Researcher: The target is a YolD-like family protein from Parolsenella, possibly just one domain of it: MPFSALNGYYDLVREQERTAEPRHAMTEERAERISRMLARLRKGDVISVVHYAHSAYVTTSGVVRQVDATFRTLELAGRGAAPGPRILFEDIWELDWQR

The starting design is an 83-residue minibinder: DDDDEDKVFSIMAKFLARMMLDLEEKLEKRAGGKKARKLKKKLRRLIKKLRRLKRRDPKKFRREFRKLFREFRKLRREVKKAQ

Folding the sequences together gives this model.
């Protein structure tokens, strides 16, 4: 399946590009607001995050495990031994405290 | 306080940097033309300006960041027109 498998890969990539949700137009004011929220987050906070993942916005909820200012990642607690979601700060569109 | 403000500015810069890199990726996918190369050069200059933006003076950072954000949005519109 030399070129047939490769062509199928290209078709899948093109299909995702056709159906991909475009990124929202970030404004200066929103970027600052989300940035201030991220700076205030603490381990243990229960939050809901709307963020861009691959080709669309998704909502992820969870308990903050780490806010890593060096790598600009928000990590939520996973279930059991599995690692939790890691979300790049710059992919975040909306952030809300649940408690 | 001062540490929280620096964190805020650092994150704000990352938001803009991501948008600039996304636009650079779109430009790299295009066939090379004289106009596309000029737009790539403008975008790379903006990325360099953003990387050099100092965060020690909050008023200056906000003023310069606002200028960079406006320049980026103008460039993004130019890229859209060139499609």
């Amino acid at each position: 399946m030399p070129f047939s498998a490769l062509n199928g890969y290209y078709d899948l990539v093109r299909e995702q590009e056709r159906t991909a949700e475009p990124r929202h137009a970030m404004t200066e004011e929103r970027a600052e607001r989300i940035s201030r929220m991220l700076a205030r987050l603490r381990k243990g906070d229960v939050i809901s995050v709307v963020h861009y993942a691959h080709s669309a916005y998704v909502t992820t909820s969870g308990v903050v495990r780490q806010v890593d200012a060096t790598f600009r990642t928000l990590e939520l607690a996973g279930r059991g031994a599995a690692p939790g979601p890691r979300i790049l700060f710059e992919d975040i569109w909306e952030l809300d405290w649940q408690r | 306080d001062d540490d929280d403000e620096d964190k805020v500015f650092s994150i704000m810069a990352k938001f803009l940097a991501r948008m600039m890199l996304d636009l650079e990726e779109k430009l790299e996918k295009r066939a090379g033309g004289k106009k596309a190369r000029k737009l790539k050069k403008k975008l790379r200059r903006l990325i360099k300006k953003l990387r050099r933006l100092k965060r020690r003076d909050p008023k200056k950072f906000r003023r310069e960041f606002r200028k960079l954000f406006r320049e980026f949005r103008k460039l993004r519109r130019e890229v859209k027109k060139a499609q």

Where do they meet?

Modeller: The binder's first helix lies across target Met26, Ala31, Ile34, Ser35, Leu38 and Phe89, with Arg36, Arg72 and Glu90 around them. Its third helix faces the target's acidic Glu28 and Glu32. All structures and outcomes here are computed, not measured, with each change's effect inferred from a prediction of the interface.

Researcher: What does Asp57Gln do to the binder?

Modeller: It is predicted to bind better, making this the best design so far. Neither residue at this loop position holds a target contact, so the effect seems indirect. Binder Arg73 gains a salt bridge to target Glu28 and Arg76 a hydrogen bond to the target's Met26 backbone, while two other salt bridges disappear.

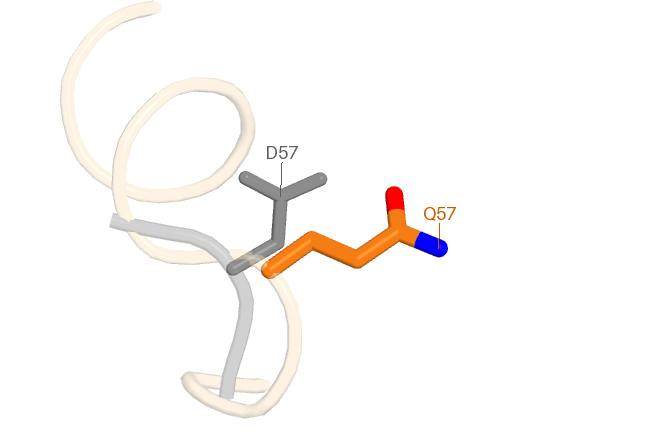
Asp57Gln, with no target residue close enough to draw; close-ups show old side chains gray, new ones orange and target residues blue. These views use one predicted model apiece and draw its polar contacts as dashes; some don't hold up in repeat predictions, and the text doesn't count them.

Researcher: And Asp22Thr, in the first helix?

Modeller: Predicted affinity is far lower, with no reliable placement of the binder. The aspartate only grazes target Arg23, but its negative charge may help there, and threonine is also less suited to a helix.

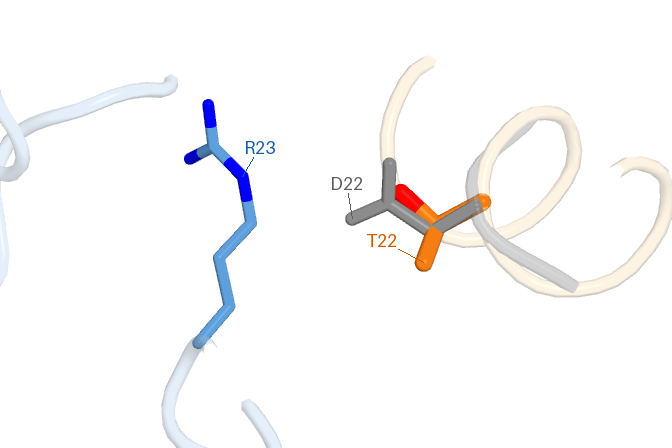
Asp22Thr beside target Arg23.

Researcher: What about Arg66Lys, in the third helix?

Modeller: The modelled interface is about as good as before, so arginine stays. It sits near the similarly charged target Arg36, while lysine makes no lasting contact.

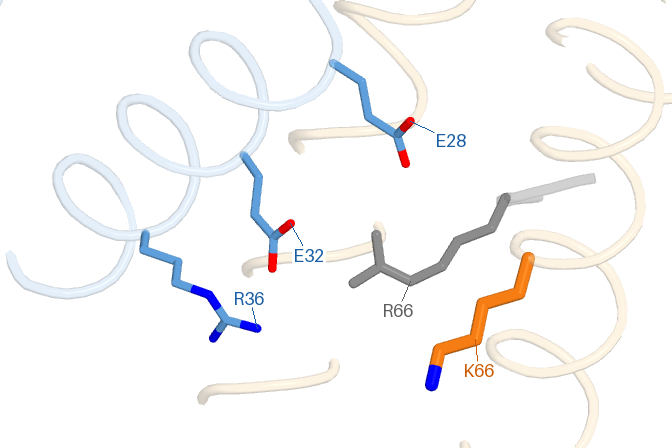
Arg66Lys with target Glu28, Glu32 and Arg36.

Researcher: And the same swap in the first helix, Arg18Lys?

Modeller: That design is predicted to bind much worse, and its position is uncertain. The arginine rests against target Arg23 and Glu90. Lysine keeps the charge, so arginine's broad, flat tip may be what counts.

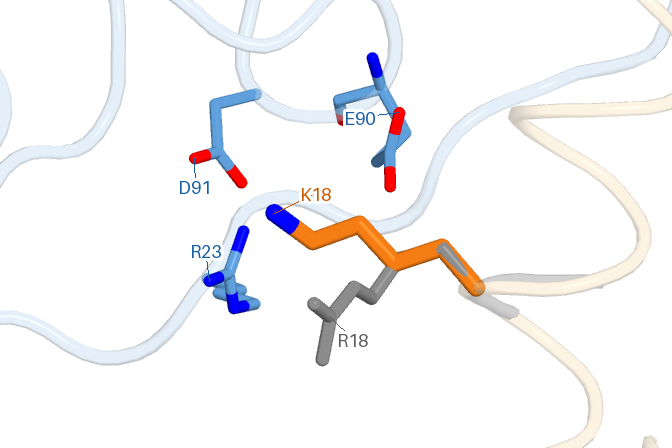
Arg18Lys with target Arg23, Glu90 and Asp91.

Researcher: How does Ile11Leu fare?

Modeller: The modelled interface deteriorates. Both side chains touch target Ser35, Leu38 and Phe89, but the binder shifts. Isoleucine's branching probably fits this largely hydrophobic patch better.

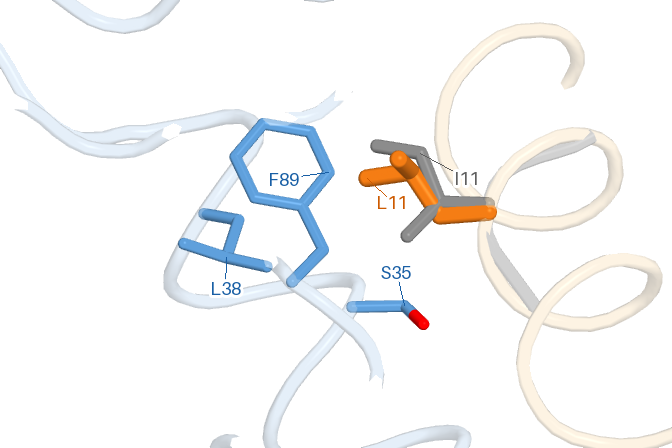
Ile11Leu with target Ser35, Leu38 and Phe89.

Researcher: And Met12His?

Modeller: Predicted affinity is much lower, and no convincing arrangement emerges. Methionine lies against target Glu32, with a backbone-mediated hydrogen bond to Ser35. A rigid, polar ring may fit poorly where the flexible chain lies.

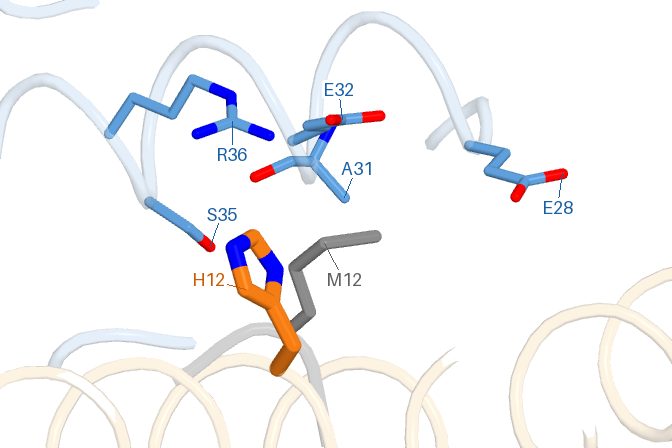
Met12His with target Glu28, Ala31, Glu32, Ser35 and Arg36.

Researcher: What happens with Val8Ala + Phe15Tyr + Arg76Tyr?

Modeller: The design is predicted to bind far worse and cannot be placed reliably. Val8 touches target Arg36, Arg76 bonds to the Met26 backbone, and Phe15 nestles among target Met26, Ala31, Ile34, Phe89 and Glu90. Burying a hydroxyl there could be costly, but any of the three changes might be responsible.

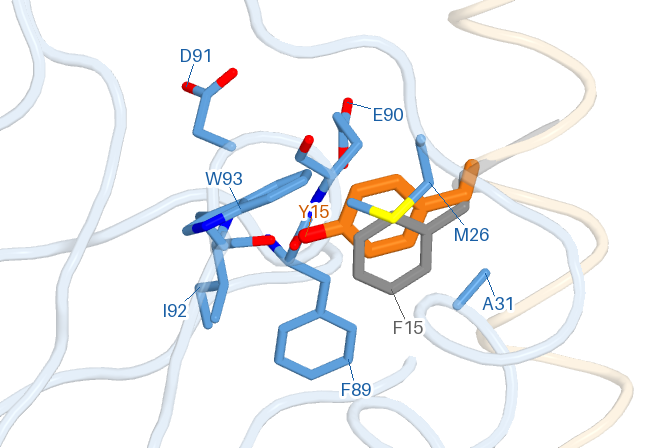
Phe15Tyr with target Met26, Ala31 and Phe89 through Trp93.

Researcher: And Lys7Leu + Asp22Glu + Glu64Gln?

Modeller: The modelled interface improves, and all three carry forward. Leucine keeps lysine's contact with target Ala39 without putting a positive charge near Arg42. The longer Glu22 forms a salt bridge with target Arg23, and binder Arg18 regains one with Glu90. Position 64 has no regular contact either way. No single change can take the credit.

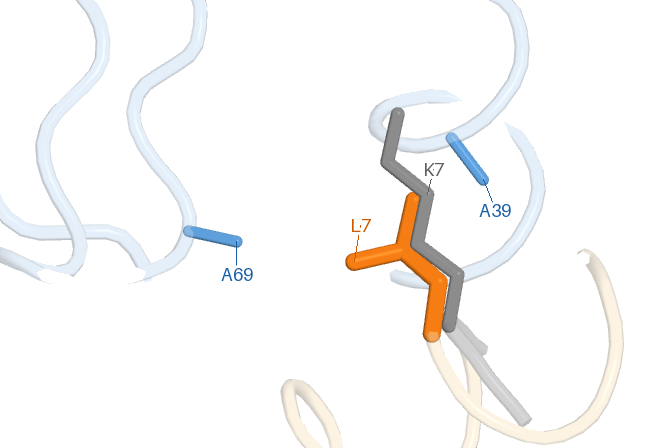
Lys7Leu with target Ala39 and Ala69.

Researcher: What about Lys54Ile, in the second helix?

Modeller: Predicted affinity is far lower, and the binder's placement becomes doubtful. The lysine has no persistent target contact in the best design so far, so contacts don't explain this.

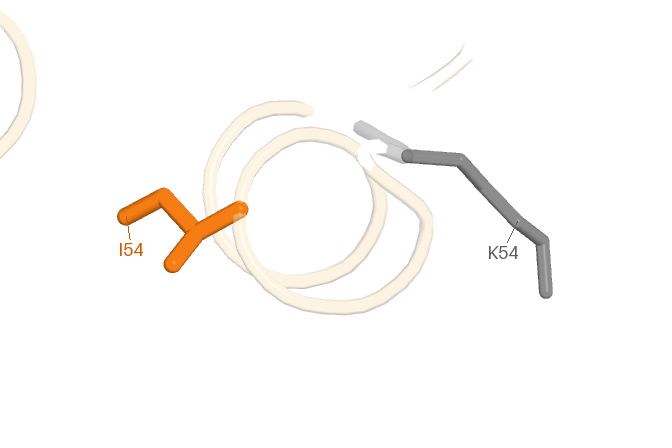
Lys54Ile, with no target residue close enough to draw.

Researcher: How about Leu7Val + Lys14Ala + Ala36Val?

Modeller: This is predicted to bind better and becomes the best design so far. Val7 still touches target Ala39, which binder Ile11 now reaches too. Ala14 keeps the contact with target Arg72 and adds Phe89, while position 36 stays off the interface. Salt bridges from binder Glu22 and Arg66 vanish. Closer packing and less positive charge beside Arg72 may compensate, though the changes aren't separated.

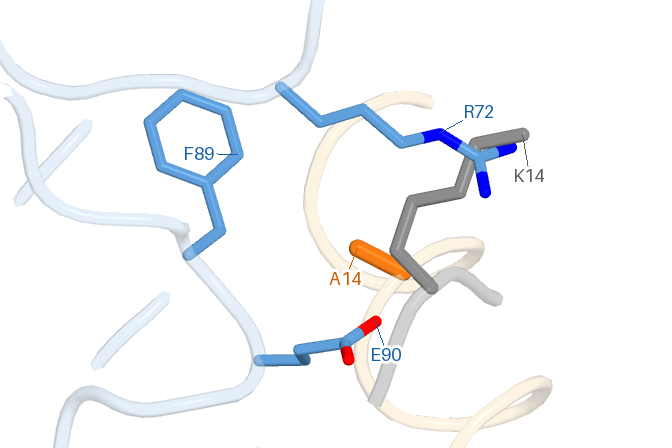
Lys14Ala with target Arg72, Phe89 and Glu90.

Researcher: And Ala13Asp + Arg18Lys + Phe69Ala?

Modeller: The modelled interface deteriorates sharply, leaving no dependable arrangement. Ala13 only brushes target Arg72, Arg18 pairs with Glu90, and Phe69 leans on Glu28. Arg18Lys was very damaging alone in an earlier design, so it could suffice here.

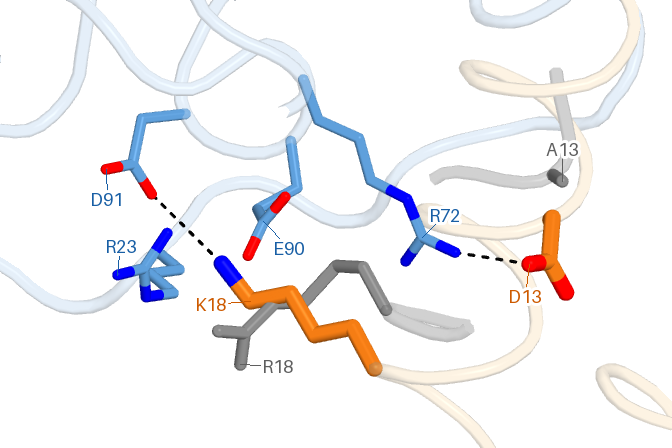
Arg18Lys and Ala13Asp with target Arg23, Arg72, Glu90 and Asp91.

Researcher: What does Phe69Asn do?

Modeller: Predicted affinity is lower. Asparagine still touches target Glu28, but probably covers it less well than the ring. Despite new polar contacts elsewhere, binder Val7 loses target Ala39 and Arg18 loses its bridge to Glu90.

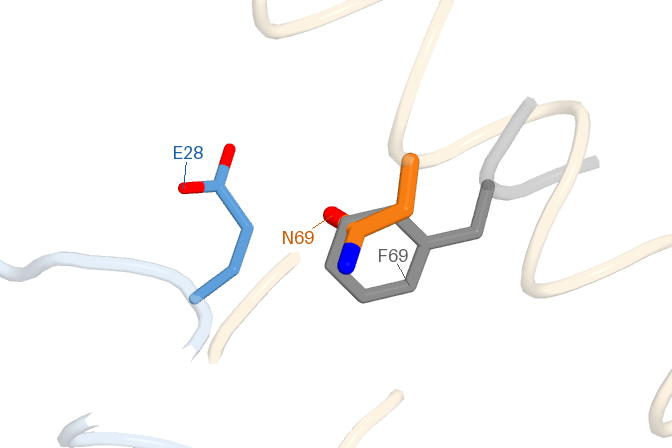
Phe69Asn beside target Glu28.

Researcher: And Phe15Leu?

Modeller: It is predicted to bind much worse. Leucine keeps target Ala31 and Ile34 but loses Met26, Phe89 and Glu90. Hydrophobicity alone seems insufficient without the ring's reach.

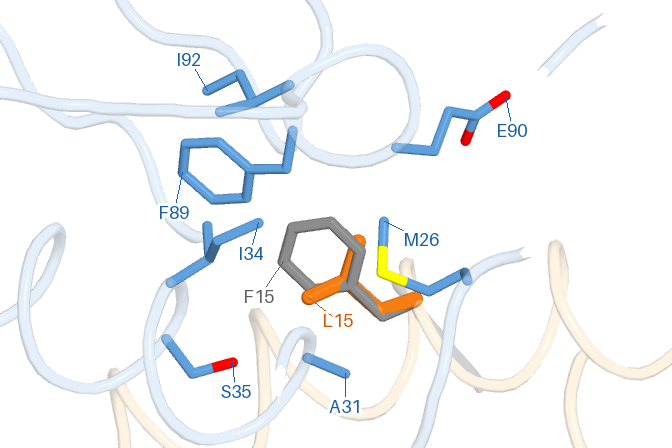
Phe15Leu with target Met26, Ala31, Ile34, Ser35, Phe89, Glu90 and Ile92.

Researcher: What about Ala14Val + Phe15Met + Phe69Glu?

Modeller: The modelled interface deteriorates greatly. Val14 loses target Phe89, Met15 loses Phe89 and Glu90, and Glu69 brings a negative charge near target Glu32. Salt bridges from binder Arg18 and Arg73 also go. Poorer packing and repulsion could both contribute.

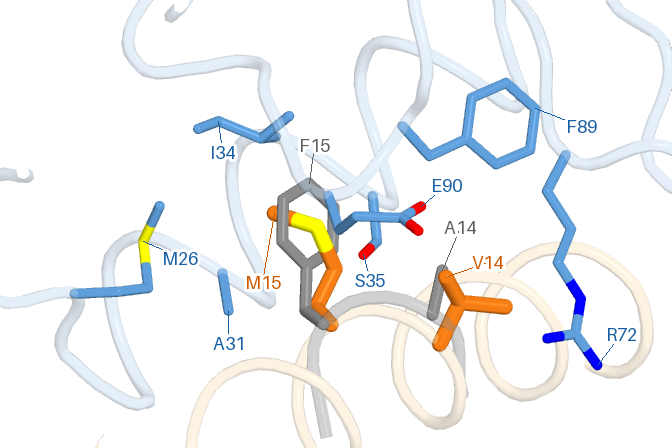
Phe15Met and Ala14Val with target Met26, Ala31, Ile34, Ser35, Arg72, Phe89 and Glu90.

Researcher: And Arg76Lys, in the third helix?

Modeller: Predicted affinity is lower. Arginine forms a salt bridge with target Glu28, whereas lysine holds no contact, perhaps because it is shorter.

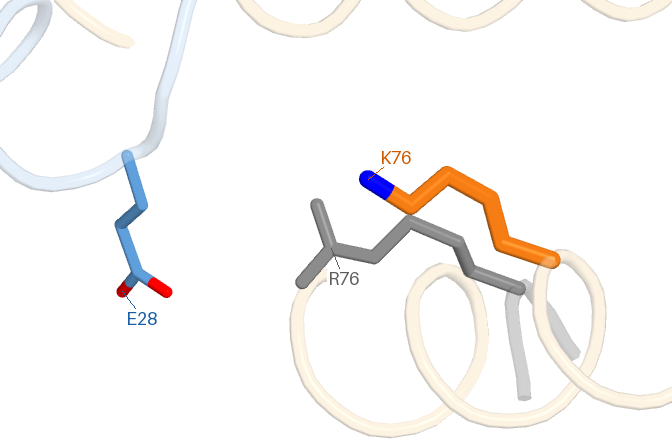
Arg76Lys beside target Glu28.

Researcher: How does Arg51Glu fare, in the second helix?

Modeller: The modelled interface improves, and the change is kept. Neither residue makes steady contact, but binder Ser10 gains hydrogen bonds to target Arg72 and the Ala69 backbone. Reducing this helix's heavy positive charge may ease its approach to Arg72.

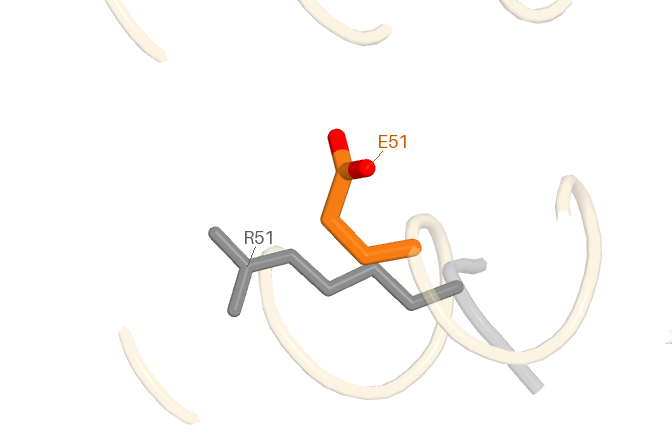
Arg51Glu, with no target residue close enough to draw.

Researcher: And Glu5Ala?

Modeller: Predicted affinity is essentially unchanged, so glutamate stays. Alanine gives up the salt bridge to target Arg36, which apparently contributes little.

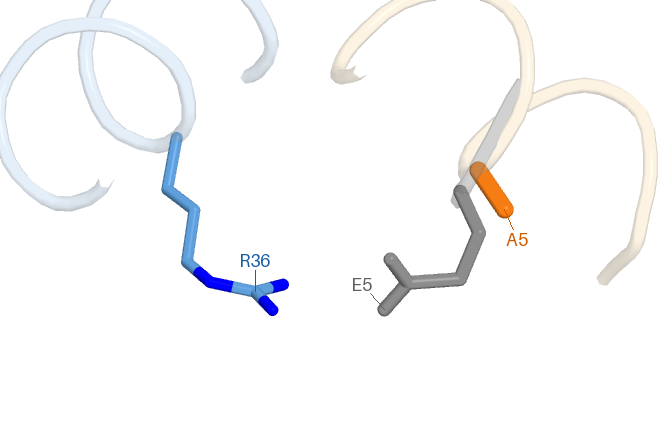
Glu5Ala beside target Arg36.

Researcher: Which design is best overall?

Modeller: The one carrying Lys7Val + Lys14Ala + Asp22Glu + Ala36Val + Arg51Glu + Asp57Gln + Glu64Gln: DDDDEDVVFSIMAAFLARMMLELEEKLEKRAGGKKVRKLKKKLRRLIKKLERLKRRQPKKFRRQFRKLFREFRKLRREVKKAQ

It is predicted to bind far better than the start, with a confidently modelled interface. In it, binder Lys54 touches target Arg72, and Gln57 touches Thr70.

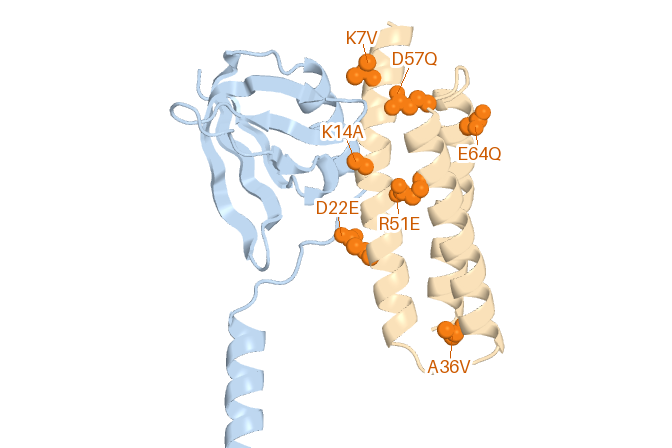
The final complex, target pale blue and binder pale orange, with side chains that differ from the start as orange spheres.

Researcher: So what does this target want from a binder?

Modeller: The predictions favor a closely fitted first helix: phenylalanine at binder position 15 reaching from target Met26 to Phe89, isoleucine at 11 against Leu38, methionine at 12 along Glu32, and arginine at 18 by Arg23 and Glu90. On the third helix, they favor Phe69 and Arg76 against target Glu28, with binder Arg73 bridging there too. Small uncharged residues at 7 and 14 and glutamate at 22 also look suitable, though they arrived only in combinations. Near target Arg72, they favor keeping binder Lys54 and placing glutamate at 51.

They argue against threonine at 22, histidine at 12, a small polar residue at 69, and even conservative swaps such as leucine at 11 or 15 and lysine at 18 or 76. Binder positions 5 and 66 appear more forgiving.